Designing a minibinder against the flagellar protein FlgN

A lone tyrosine is the only aromatic residue in this largely helical site on FlgN, a flagellar protein from a Marinimicrobia bacterium. The binder has 63 residues and meets it with two helices joined by a loop. All structures, and all verdicts on whether binding rises, falls or holds, come from computation rather than measurement.

Target sequence: MSANNEYEKLLRILEEEIKGYETLVMILSKKQEAIIKGDVESLRQLVVDEQTLAKRIENIVKERNSLGLLLSNRRNRKAGVRLSELIEIAPENYKNLLQRVRYKLMSNLEQISRLNRENEYLLSFSIDFVRNMTQLIVGADVENVKIYNAKGHTFSPGENNKMLDYQI

Starting binder: SSVEERAEILADSLGFIFTTEIEFLDDDDEELDEEIYRDLKRQAIQAAIFMLLVEEELEKLKE

Folding the sequences together gives this model.
Amino acid sequence: MSANNEYEKLLRILEEEIKGYETLVMILSKKQEAIIKGDVESLRQLVVDEQTLAKRIENIVKERNSLGLLLSNRRNRKAGVRLSELIEIAPENYKNLLQRVRYKLMSNLEQISRLNRENEYLLSFSIDFVRNMTQLIVGADVENVKIYNAKGHTFSPGENNKMLDYQI
Amino acid sequence: SSVEERAEILADSLGFIFTTEIEFLDDDDEELDEEIYRDLKRQAIQAAIFMLLVEEELEKLKE
Repeated sequence: MSANNEYEKLLRILEEEIKGYETLVMILSKKQEAIIKGDVESLRQLVVDEQTLAKRIENIVKERNSLGLLLSNRRNRKAGVRLSELIEIAPENYKNLLQRVRYKLMSNLEQISRLNRENEYLLSFSIDFVRNMTQLIVGADVENVKIYNAKGHTFSPGENNKMLDYQI
Repeated sequence: SSVEERAEILADSLGFIFTTEIEFLDDDDEELDEEIYRDLKRQAIQAAIFMLLVEEELEKLKE
């Protein structure tokens, strides 16, 4: 009675989670286009949408983890329950369904990670481009607010203080 | 500042999600978990920086 009902609830939660990730992929793809176009108004709204969605997904994940702990009969564990454990103890008619969910979740997370890296690269390039354009057009007076390069301003080959190079 | 605060909230949410999902899916690479969180936070902060820089450039064109 309760085990089959709880696994149906788990699948419903996981389906909501997958839909959330698919929507997030769409938002990240639109962010990428907005970054390329320099469409700041679209980018601003997409960040709001992303935040709202991320909060919803966070809540879904918390509900899933609570149900997973109940199903696995694990109490007071520091780490959350693992999906592989839920599949192992699941009724046979749910094992294949849960395995397919596992593959979808992994695929979604990999796709989101890839899009985030691409967007980070594009944002870094776009920021540098805007800074160079500002210097070229206006000859702007000193902007005291400087964002140094990731490695700082100086590349110190002079000291070649091999002290920085010695180890590692 | 409000844009930067929003970016941090987003990065915290995404960091929680990814860390939790990697544990849930049996990914044992703890260094990868930290890298993913750092990447998500950096991307959100850089989006805020980009928007601020473009707004500043547009303001200069009004003079």

Trial 1. D39E+Q43D alters the binder's loop, where D39 lies near target E120, and its second helix, where Q43 touches target N116. Basically, the pair pushes predicted binding downward. E39 reaches target R117, but D43 puts another negative charge beside target E120, and binder R42 loses its salt bridge to that glutamate. Crowded acids are a plausible cause.

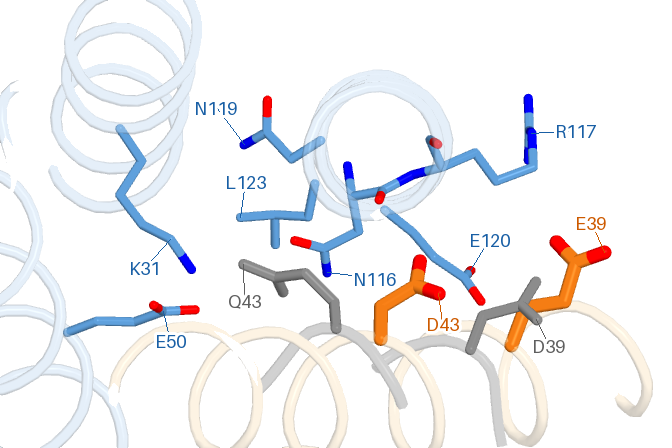
D39E+Q43D near target N116, R117 and E120, with old side chains gray, new ones orange and target residues blue. Each close-up shows one of several predicted models, with close polar atoms joined by dashes; the text goes by what most predictions agree on, which may be fewer bonds.

Trial 2. Q46L+F50Y changes the second helix, where Q46 touches target L123 and F50 lies against target L43, L123, S126 and I127. The modelled binding is enhanced. L46 adds target I127, while Y50 keeps the old partners and adds target V40. Fuller coverage of this hydrophobic patch probably helps. Both replacements are carried forward.

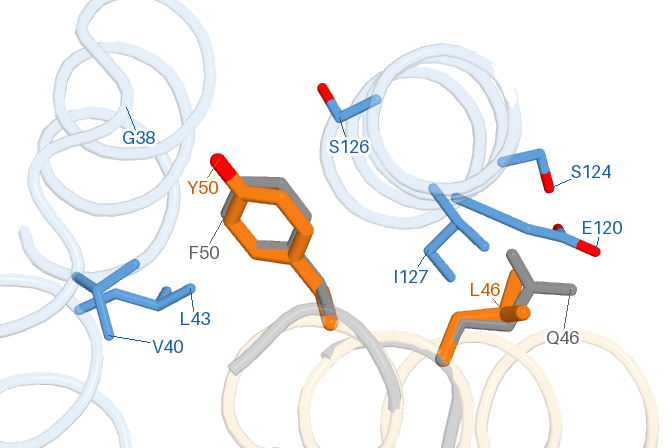
Q46L+F50Y among target V40, L43, S126 and I127.

Trial 3. F24L+V54L replaces F24, which ends the first helix against target L14, R64, R82, L83 and L86, and V54, which touches target V40. In terms of predicted binding, this is a large step backward from the best design so far. No reliable bound structure emerges. The ring may be an anchor, though this pair alone cannot assign blame.

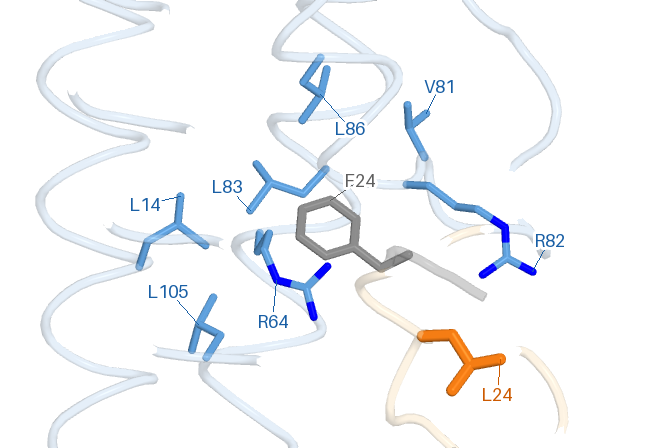
F24L with target L14, R64, L83 and L86.

Trial 4. F24N+L58E swaps the same ring for an amide and charges L58, which has no stable target partner. The computed outcome, against the best design so far, is a loss. N24 keeps the backbone hydrogen bond to target L83 and gains one to target N65, but the ring's packing disappears. E58 only grazes target R44. The new polar bond apparently cannot repay the lost hydrophobic contact.

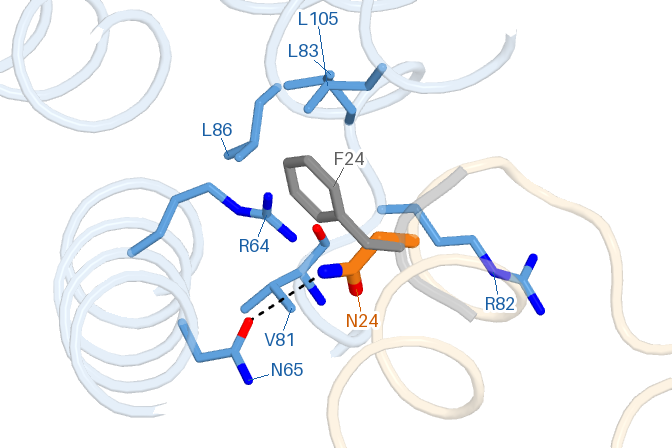
F24N beside target R64, N65 and L83.

Trial 5. E21Q+L46Q takes the charge from E21, which bonds to target Y21 and R64 and lies near target E17, and restores glutamine where L46 touches target L123 and I127. Predicted binding moves downward. Q21 avoids the like charge but trades the R64 salt bridge for a hydrogen bond, and Q46 gives up I127 while bonding to target S124. Either sacrifice could explain the decline.

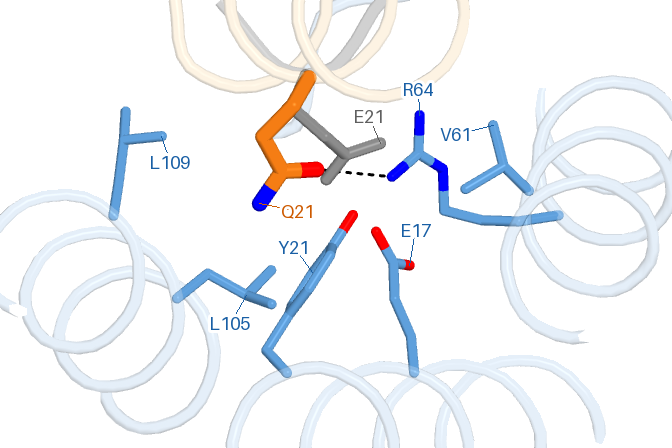
E21Q between target E17, Y21 and R64.

Trial 6. D39G+A47E changes D39, now bonded to target N116 and R117, and A47, which sits against target L123. The mutant's expected binding is diminished. G39 loses both bonds. E47 forms a salt bridge with target K31 but also approaches the acidic target E50, so its charge may bring little net benefit.

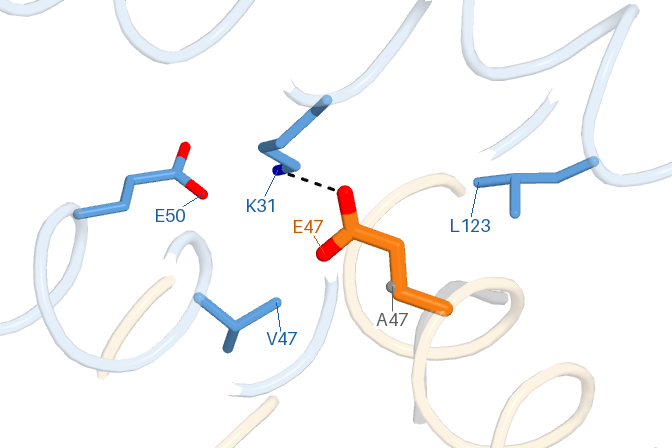
A47E near target K31, E50 and L123.

Trial 7. L10I+F24L combines a branching change in the first helix, where L10 touches target E50 and Q51, with leucine in place of the ring beside target L83. For predicted binding, it is a major setback. The binder has no dependable placement. F24L is shared with trial 3, suggesting that hydrophobicity without the ring's size and shape is insufficient.

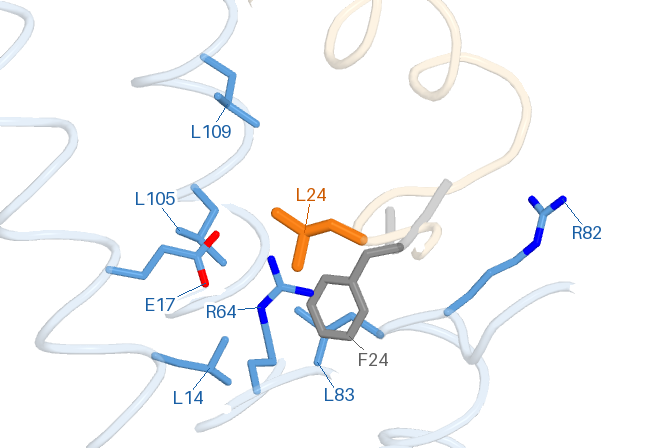
F24L with target L14, R64, R82 and L83.

Trial 8. I9L+L40T alters I9, which touches target Q51, and loop residue L40, which touches target N116. The computed binding outcome is a wash, and neither replacement is kept. L9 only brushes Q51, and T40 hydrogen bonds to N116 as binder D39 stops doing so. These small exchanges may cancel.

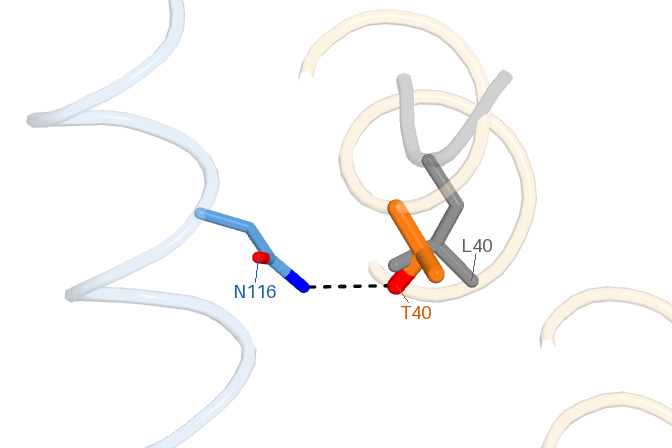
L40T next to target N116.

Trial 9. F24H+V54A puts a smaller, polar ring beside target L83 and shortens the valine touching target V40. The pair pushes predicted binding sharply downward, leaving no trustworthy complex. Histidine seems a poor substitute for phenylalanine, although V54A may contribute. The contacts do not explain why the asparagine variant stayed in place when this one does not.

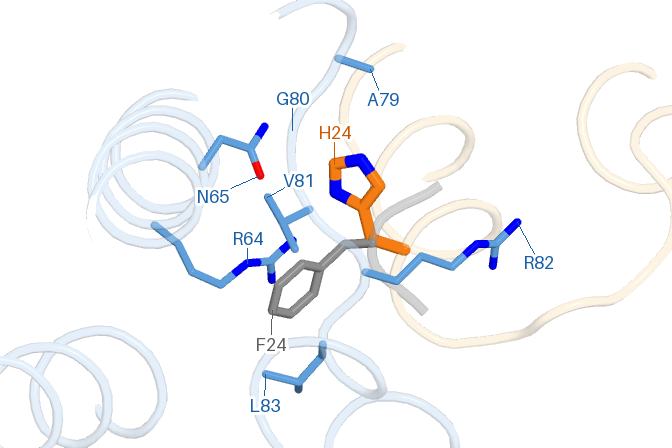
F24H near target R64, N65, R82 and L83.

Trial 10. L25R+R42Q changes L25, which rests on target L105 and M106 with a backbone bond to target R102, and R42, which pairs with target E120. Modelled binding is greatly diminished, and the binder's position becomes uncertain. Arginine would bring charge into a hydrophobic patch flanked by target arginines, while glutamine removes a salt bridge. Either or both could be responsible.

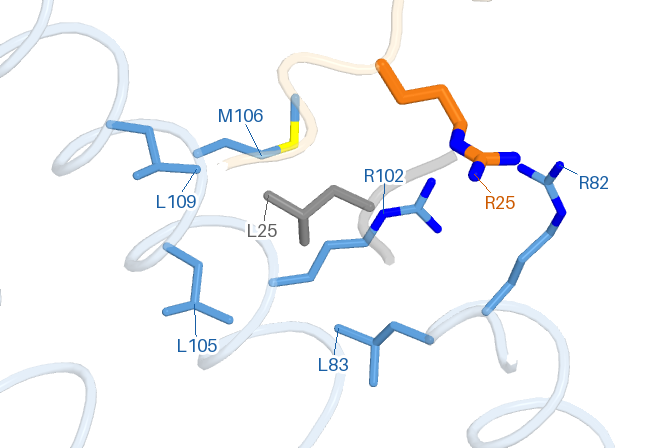
L25R laid onto the earlier design's pose, with target R82, R102, L105 and M106.

Trial 11. D26Y+I49E replaces loop residue D26, bonded to target R82, S84 and R102, and I49, which touches target I127. In terms of predicted binding, this improves on the best design so far. Y26 lies on target M106 and makes a backbone bond to R82, while binder D27 takes over S84 and R102. E49 keeps I127 and forms a salt bridge with target R131. The design seems to add packing while retaining polar partners, and both replacements stay.

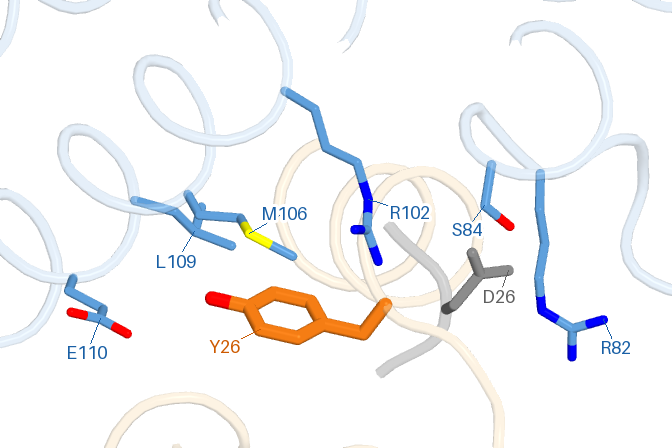
D26Y among target R82, S84, R102 and M106.

Trial 12. L10M+Y50T changes the leucine against target E50 and Q51 and the tyrosine spanning target V40, L43, L123, S126 and I127. Against the best design so far, the predicted result is a loss. M10 keeps the same partners, whereas T50 gains target V47 but lets go of V40, S126 and I127. Threonine is probably too small to span the patch.

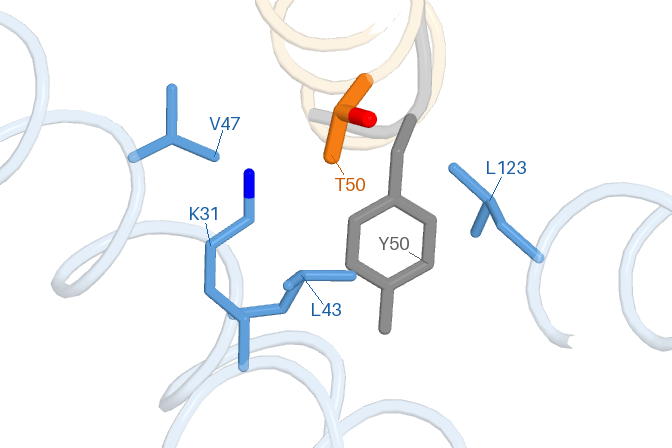
Y50T, with the old binder laid onto the new pose, near target L43, V47 and L123.

Trial 13. L10I+M51I places isoleucine at L10, against target E50 and Q51, and at M51, against target V40, L43, R44 and V47. Basically, this pushes computed binding upward, and both are carried forward. I10 picks up V47, while I51 keeps only L43 and R44. Stiffer, branched side chains may fit better, though the contacts do not clearly explain the gain. The result further implicates F24L in trial 7.

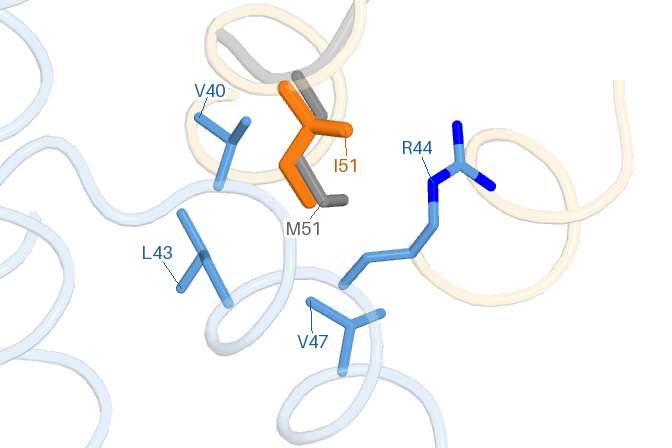
M51I beside target V40, L43, R44 and V47.

Trial 14. I10F+D28Y puts rings at I10, which touches target V47, E50 and Q51, and D28, which forms a salt bridge with target R82. The mutant's predicted binding is reduced. F10 exchanges V47 for target A54, Y28 merely skims R82, and binder Y26 loses its backbone bond there. A loosened hold on R82 is one likely cost.

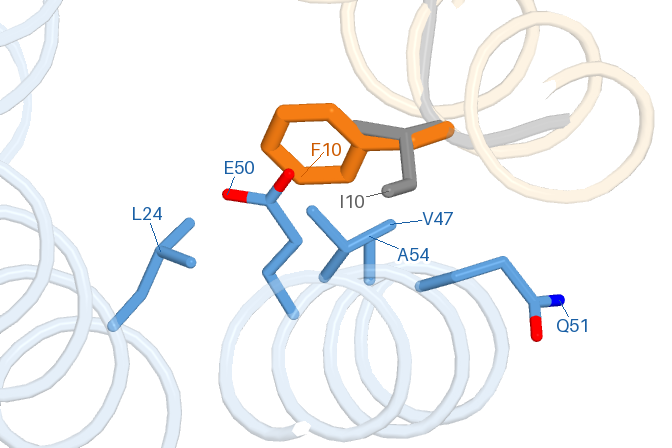
I10F near target V47, E50, Q51 and A54.

Trial 15. S13I+V54L enlarges S13, which touches target A54 and hydrogen bonds to target E58, and V54, which touches target V40. For expected binding, this is neither a gain nor a loss, and neither replacement is adopted. I13 trades the bond for packing against target K55 and E58, and L54 adds target G38 as binder Y50 loses V40. The tolerance of V54L points to F24L as the problem in trial 3.

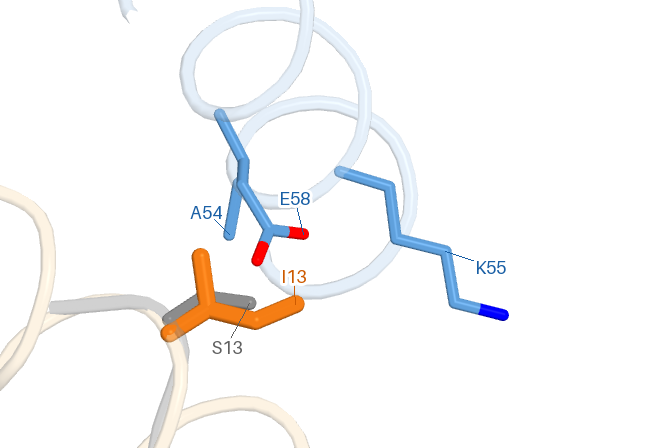
S13I with target A54, K55 and E58.

Trial 16. S13I+R42K again replaces the serine bonded to target E58, along with the arginine bonded to target E120 and S124. The predicted outcome is about even, so the best design so far stands. I13 packs as in trial 15, and K42 keeps the E120 salt bridge but not the S124 bond. Positive charge may be all this position needs.

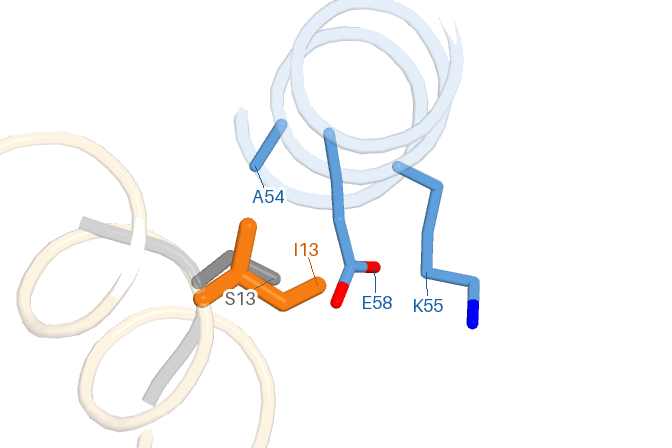
S13I against target A54, K55 and E58.

The best design overall comes from trial 13 and carries L10I+D26Y+Q46L+I49E+F50Y+M51I. It is predicted to bind far better than the start, with a confidently modelled interface, although binder E49's salt bridge does not persist in it.

Final binder: SSVEERAEIIADSLGFIFTTEIEFLYDDDEELDEEIYRDLKRQAILAAEYILLVEEELEKLKE

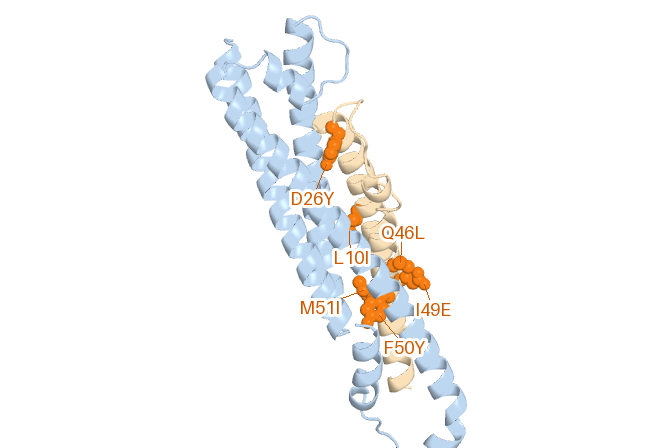
The final complex, with the target pale blue, the binder pale orange and side chains that differ from the start as orange spheres.

The predictions favor hydrophobic anchors at separate patches of FlgN. The clearest is binder F24 against target L14, R64 and L83, since every variant lacking it fares worse. Beside it, they favor L25 and Y26 over target M106. On the second helix, they favor L46 and a large aromatic at 50 across target L43, L123 and I127, and near target V47 and R44 the isoleucine pair at binder 10 and 51. Because replacements come in pairs, individual credit remains inferred.

Around these anchors, the favored designs keep complementary charges: binder E21 with target R64, loop acids with target R82 and R102, and arginine or lysine at binder 42 with target E120. Binder positions 9, 13, 40 and 54 tolerate the modest changes in trials 8, 15 and 16. The predictions argue against shrinking the aromatic anchors, putting charge at binder 25, or adding acids beside target E50 and E120.